The target was a winged helix-turn-helix domain-containing protein from Polyangium, possibly one domain of a longer chain.

Target sequence: MPDEVARFIADHITSVEQLEILLLLRSTPEEEWTARAISESLRTSEQSVSRRLADLESGGLVASRPGSAQRVYQYAPATDALRDGVTNLSSAYTELRYKVLDSIFSNPISNLHVYAEGFRFRKDRDG

The binder was a 64-residue minibinder.

Starting sequence: SLSLFERIAKGSPEGRKLINEVIDFLIRKAREAMGGKDSNKLIKEAMKELKENPPKKIEEYLNQ

Structure prediction before any mutation:
Amino acid sequence: MPDEVARFIADHITSVEQLEILLLLRSTPEEEWTARAISESLRTSEQSVSRRLADLESGGLVASRPGSAQRVYQYAPATDALRDGVTNLSSAYTELRYKVLDSIFSNPISNLHVYAEGFRFRKDRDG
Amino acid sequence: SLSLFERIAKGSPEGRKLINEVIDFLIRKAREAMGGKDSNKLIKEAMKELKENPPKKIEEYLNQ
């Protein structure tokens, strides 16, 4: 797997769900999606999807605007370098899917997220 | 390392498609098991198990 793909994952992708959201939007680049529609397509929670969309937007990969009932999101890399990064990631996911997943699991930020969620959950139950 | 999965994926488009389908199924099952909670750790552990104990479908593909 190319080093630039691994670096892009380290900079932008902290979970399998986040990757799937990004590639879903990339595969339908002219479509606008609500977090609800994405969560139904991926069979995950709207709350989780909204969090991942905010991260993707902050990273310059997704843009959003107010919609009629909910905010809508679209694939919109802010620079050509980001667009090329996602293109290369998409190709690697097709050709080397196992290695892309390994790279996500090695991201230190993804490990911190899981720890933080676990600690918060225990604290709520005990508190 | 050159796991069984890597050998199959590099060997043919059909093998790559098989591996990707197995991984996609695993991700879906892990997500269903977590019921909307963060499934990332479960997927990680399931991928490790899959690598160490490949299903019969994959072994049969190699023995064709």

The site combined target helix residues V16, E17, E20, L42 and R52, loop residues S15 and R43 to S45, and a helical stretch from Y93 to F105. All structures and binding outcomes here were computer predictions, not measurements. Each mutant was built on the working design, the best so far, and compared with it.

The first mutant combined R16S, D38V and N40L. Binder R16, in helix 2, had rested against target E95, and loop residue D38 had grazed target R52. N40, in helix 3, had touched target S15 and F105 and hydrogen-bonded to the target's V16 backbone. The calculation strongly disfavored the mutant. It gave no reliable pose, so no single replacement could be blamed.

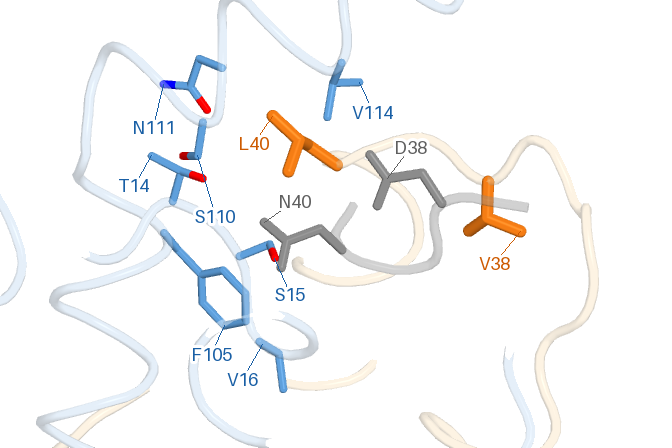
N40L and D38V on the earlier pose near target S15, V16 and F105, with old side chains gray, new ones orange and target residues blue. Only one of the repeated predictions is pictured each time, with dashes for its possible hydrogen bonds; a bond that most other predictions lack is treated as absent in the text.

The second mutant paired D38I and N40L with I27L, in helix 2, where isoleucine had contacted target V16. Predicted affinity was far lower, and the binder's placement was uncertain. Both mutants so far had made positions 38 and 40 hydrophobic, a possible shared cause.

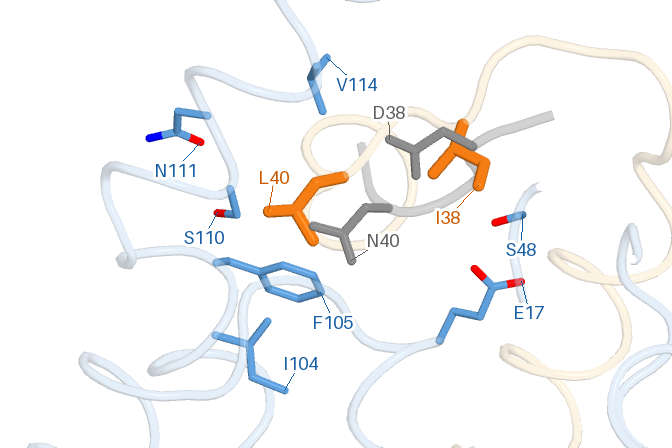
N40L and D38I on the earlier pose near target E17, I104 and F105.

Next came E6Q, N20S and D24S. Binder E6, in helix 1, had formed a salt bridge with target K99. In helix 2, N20 had hydrogen-bonded to the target's T94 backbone and leaned on target R97, which paired with binder D24. This mutant ranked far lower, with no dependable pose. Removing two charge partners and shortening the asparagine probably cost too many polar anchors.

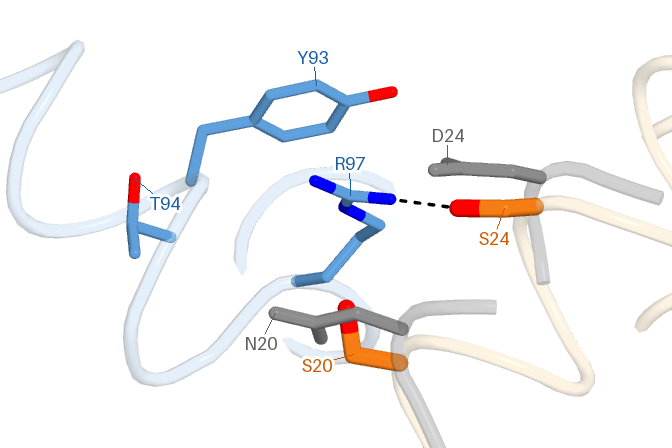
N20S and D24S near target Y93, T94 and R97.

Another mutant carried N20H, D38V and K51V, altering the partner of target T94, the loop aspartate and a helix 3 lysine with no lasting target contact. It was predicted to weaken binding greatly. No convincing complex emerged to separate the three effects.

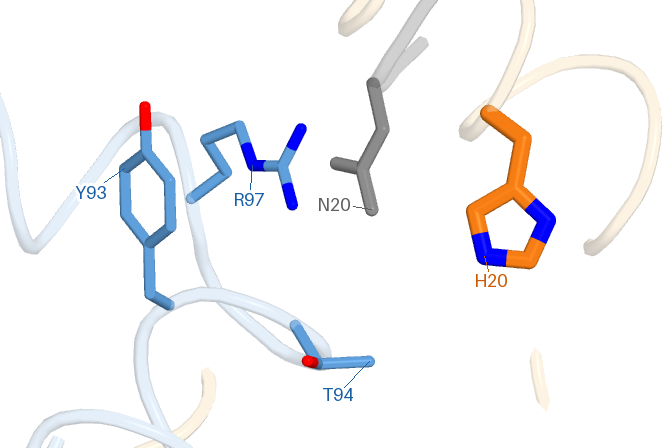
N20H on the earlier pose near target Y93, T94 and R97.

I23Y, in helix 2, replaced an isoleucine lying against target R97 and Y98. The mutant ranked far lower. Tyrosine kept both neighbors and, along with binder I27, reached target L101, but binder M47 lost target Y98. The bulky ring probably crowded an already filled patch.

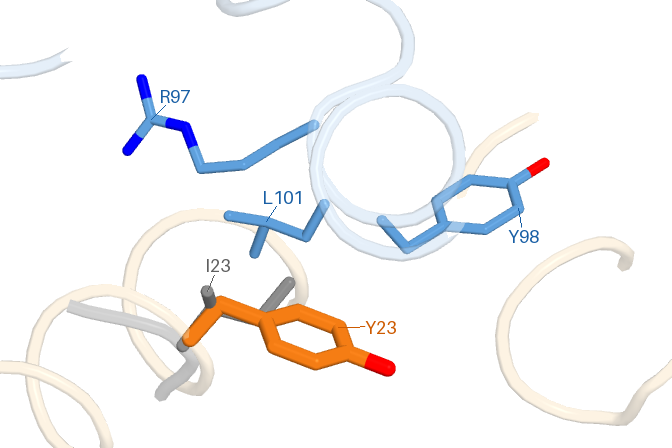
I23Y near target R97, Y98 and L101.

K51A trimmed the helix 3 lysine, which had no steady partner. It was predicted to be tolerated, without gain, and was not kept. Alanine likewise made no lasting contact, while binder L2 gained one with target D102. The lysine seemed to contribute little in this design.

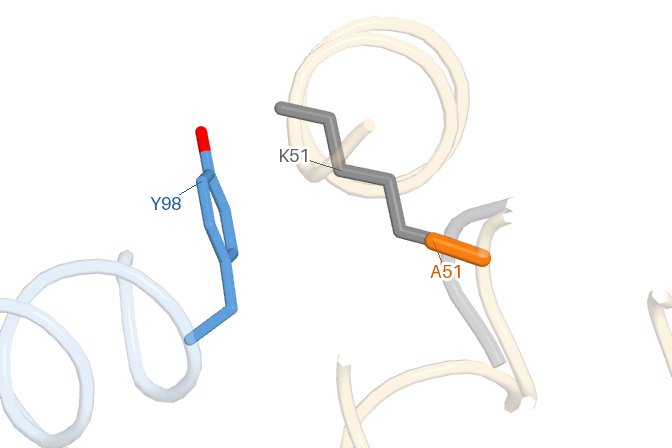
K51A near target Y98.

D24E lengthened the acid paired with target R97 by one carbon. Predicted affinity was lower. Glutamate only brushed R97, and binder N40 lost target F105, although binder G36 gained a backbone-to-backbone hydrogen bond with target S45. The salt bridge apparently needed the right reach as well as the right charge.

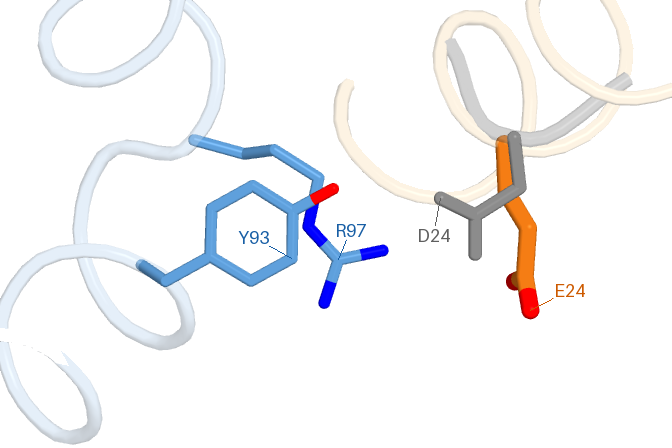
D24E near target Y93 and R97.

N20F, I23V and E32N all fell in helix 2. The first two positions had contacted target T94, R97 and Y98 between them, while E32 had lightly touched target R43. The combination was strongly disfavored by the calculation, and no trustworthy pose resulted. Phenylalanine could not supply asparagine's side-chain hydrogen bond, one plausible cause among several.

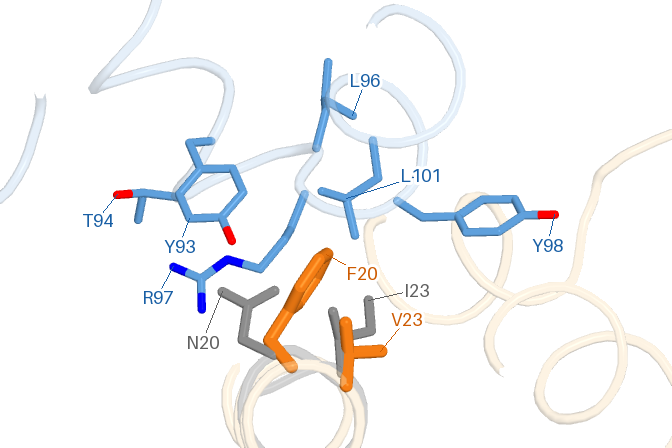
N20F and I23V on the earlier pose near target T94, R97 and Y98.

N40K put a positive charge in place of the asparagine bonded to the target's V16 backbone. It was predicted to be very damaging, and the pose was unresolved. This spot lay at the start of a target helix, where exposed backbone NH groups generally suit hydrogen-bond acceptors, so lysine may have been a poor electrostatic match.

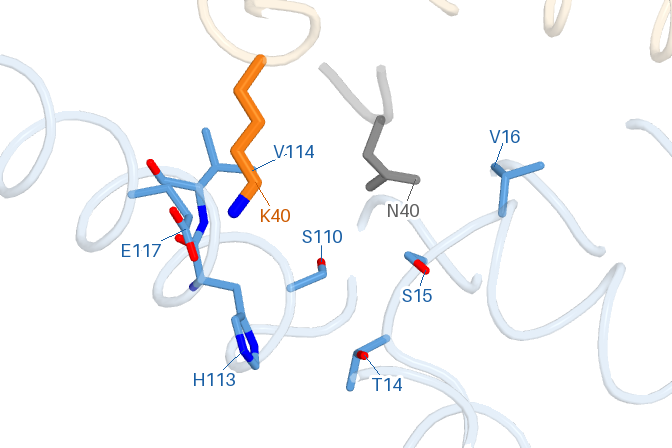
N40K on the earlier pose near target T14, S15 and V16.

E6W exchanged the salt-bridge partner of target K99 for a large aromatic residue. The mutant ranked lower. Tryptophan found no steady contact, and binder R16 lost target E95, so the ring seemingly offered nothing in return.

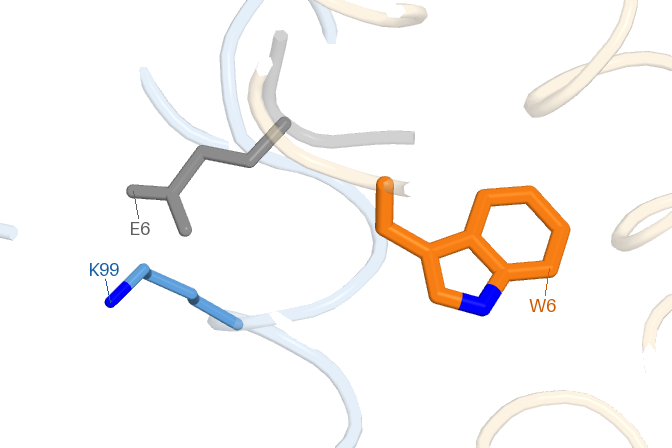
E6W near target K99.

D38V then appeared alone, replacing the loop aspartate that had just reached target R52. Predicted affinity fell sharply. Valine had no stable partner, binder G36 moved its hydrogen bond from target S45 to T44, and binder N40 gained one to the target's T14 backbone. Aspartate may have shaped the loop in a way that branched, nonpolar residues could not. That would fit the three earlier mutants with valine or isoleucine here.

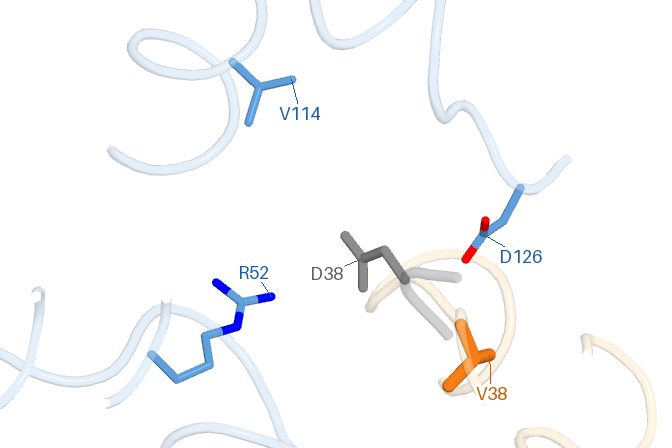
D38V near target R52, V114 and D126.

I27L, on its own, moved the branch point of the side chain touching target V16. It was predicted to weaken binding. The pose shifted, leaving leucine only glancing contacts with target V16, E20, Y93 and L101. Binder R31 lost target T44, while binder G36 gained a hydrogen bond to it. Shape apparently mattered even between isomers.

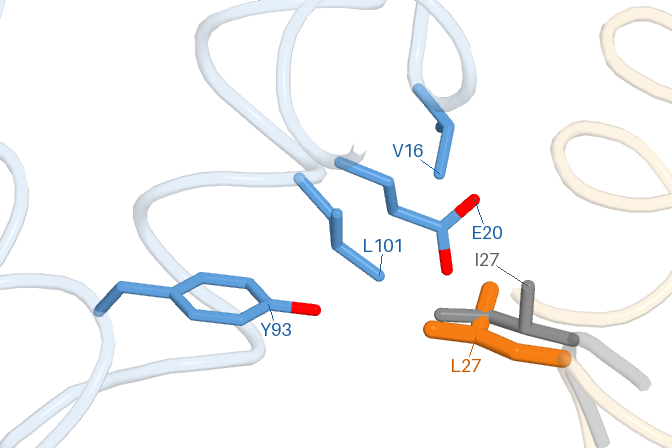
I27L near target V16, E20, Y93 and L101.

The next mutant joined A9V, N40E and K41A. Binder A9, in helix 1, had lacked a steady contact, N40 had bonded to the target's V16 backbone, and K41, in helix 3, had skimmed target V114. Predicted affinity was far higher, and this became the working design.

Valine reached target Y98, while alanine made no lasting contact. Glutamate touched target S15 and V16 and hydrogen-bonded to the backbones of both V16 and E17, despite E17's nearby negative charge. Binder G36 gained a backbone-to-backbone bond with target S45, whereas binder E6, R16 and I27 lost their holds on target K99, E95 and V16, respectively. Capping the target helix with a carboxylate and covering Y98 were both plausible benefits, but neither was isolated.

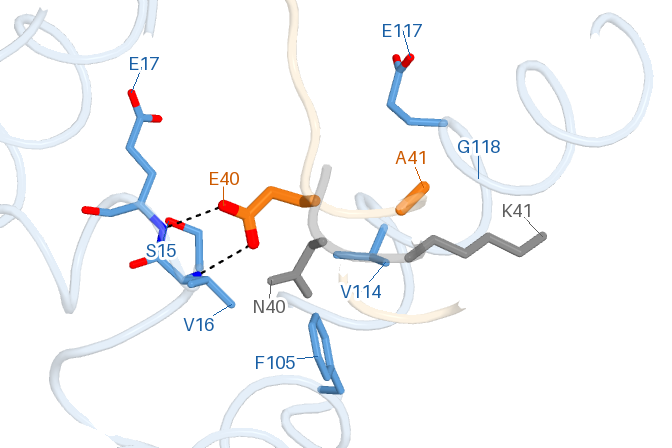
N40E and K41A near target S15, V16, E17 and V114.

F5H, E40R and K44A followed. Binder F5, in helix 1, had lain against target Y98, E40 had made the two backbone bonds, and K44, in helix 3, had contacted target F105. The calculation heavily disfavored the mutant and settled on no pose. Arginine at position 40 echoed the earlier lysine, though disturbing the partners of two aromatic rings could also have contributed.

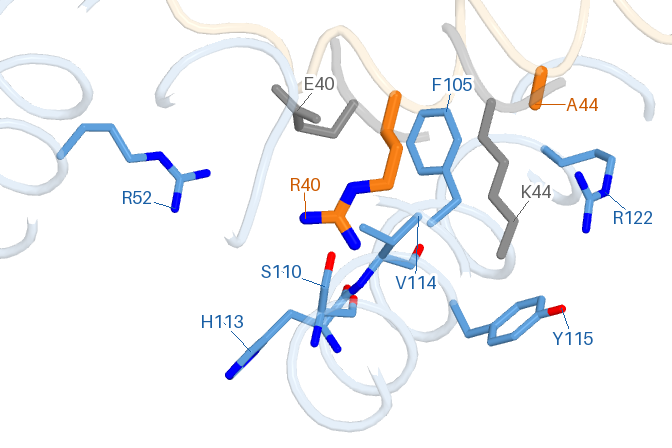
E40R and K44A on the earlier pose near target F105, S110 and V114.

Another combination was N20Q, E45A and M47F. Binder N20 had engaged target T94 and R97. In helix 3, E45 had no regular partner and M47 had covered target Y98 and L101. This mutant ranked far lower. Glutamine preserved asparagine's contacts, alanine made no steady ones, and phenylalanine added target D102 and F105. However, the pose shifted, separating binder R31 from target T44 and binder I43 from target V16. The rigid ring may have displaced the binder, but it was not tried alone.

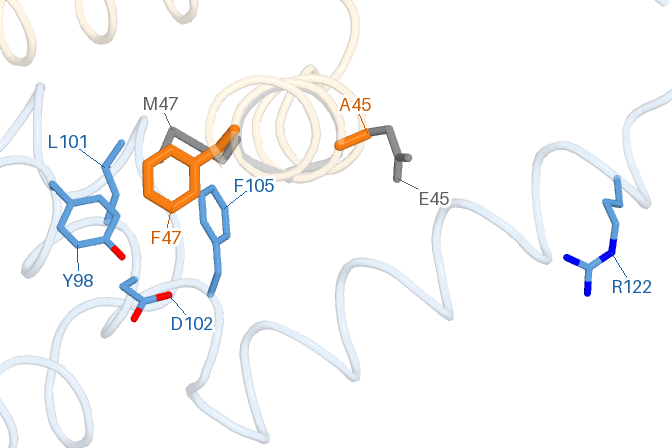
M47F and E45A near target Y98, L101, D102 and F105.

R16K changed a binder arginine that by now only skirted target E95 and L96. It was predicted to strengthen binding and was carried into the working design. Lysine lay against E95 and formed a salt bridge with it. Since the charge was unchanged, the shorter side chain probably positioned it better.

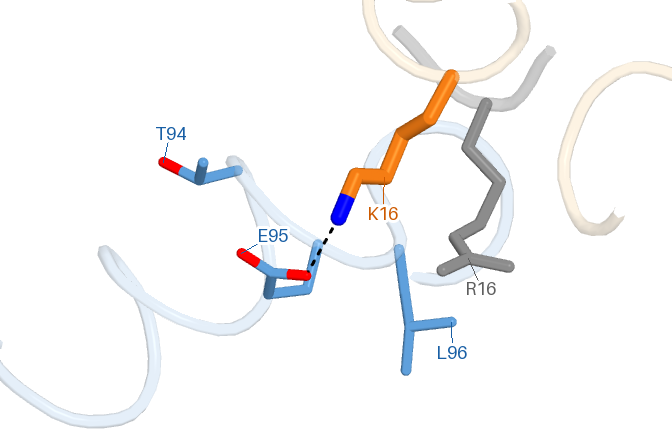
R16K near target T94, E95 and L96.

K10V, R31L and E40M removed three charges. Binder K10, in helix 1, had grazed target Y98. R31, in helix 2, had paired with target E20 and touched target T44, while E40 had bonded to the target backbone. Predicted affinity was about the same, so the working design stood.

Valine made no steady contact, leucine met target E17, and methionine spread over target S15, V16, I104, F105 and V114. Binder N20 gained a bond to the target's E95 backbone, binder I27 and D24 approached target E20, and binder G36 lost its bond to target S45. New hydrophobic contact may have offset the lost polar interactions.

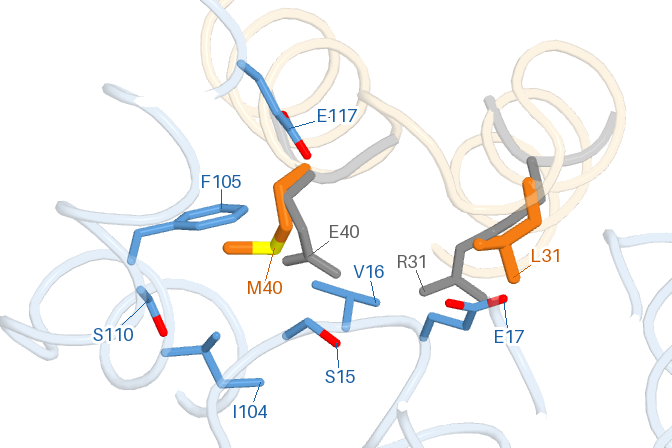
E40M and R31L near target V16, E17, I104 and F105, with the old binder laid onto the new pose.

The best design carried A9V, R16K, N40E and K41A. It ranked far above the start, with a confidently predicted interface.

Final sequence: SLSLFERIVKGSPEGKKLINEVIDFLIRKAREAMGGKDSEALIKEAMKELKENPPKKIEEYLNQ

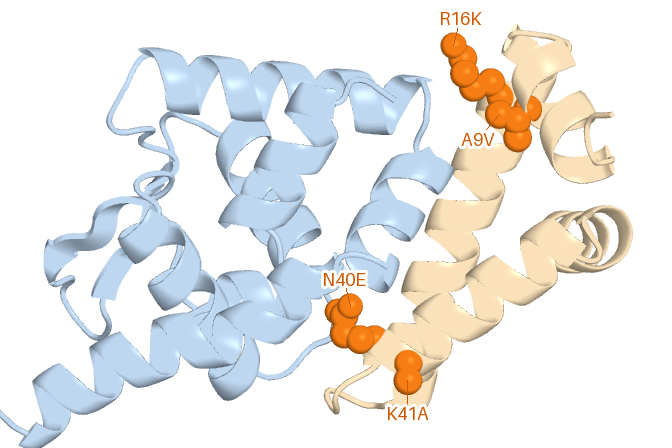
The final complex, with the target pale blue, the binder pale orange and the changed side chains as orange spheres.

Overall, the predictions favored closely fitted nonpolar contacts. Binder F5, V9, I23 and M47 surrounded target Y98, M47 also covered target L101, and I43 and K44 met target F105. Around these, the favored polar partners were lysine at 16 for target E95, asparagine at 20 for the target's T94 backbone, aspartate at 24 for target R97, and glutamate at 40 for the target's V16 and E17 backbone. Binder R31 and K51 paired with target E20 and D102, though each had been replaced in a tolerated mutant. Methionine at 40 with leucine at 31 was part of one such alternative.

The calculations argued for keeping isoleucine at 27 and aspartate at 38, and for avoiding positive charge at 40, a longer acid at 24, and aromatic rings at 6, 23 and possibly 47. On this surface, touching more target residues did not by itself raise predicted affinity.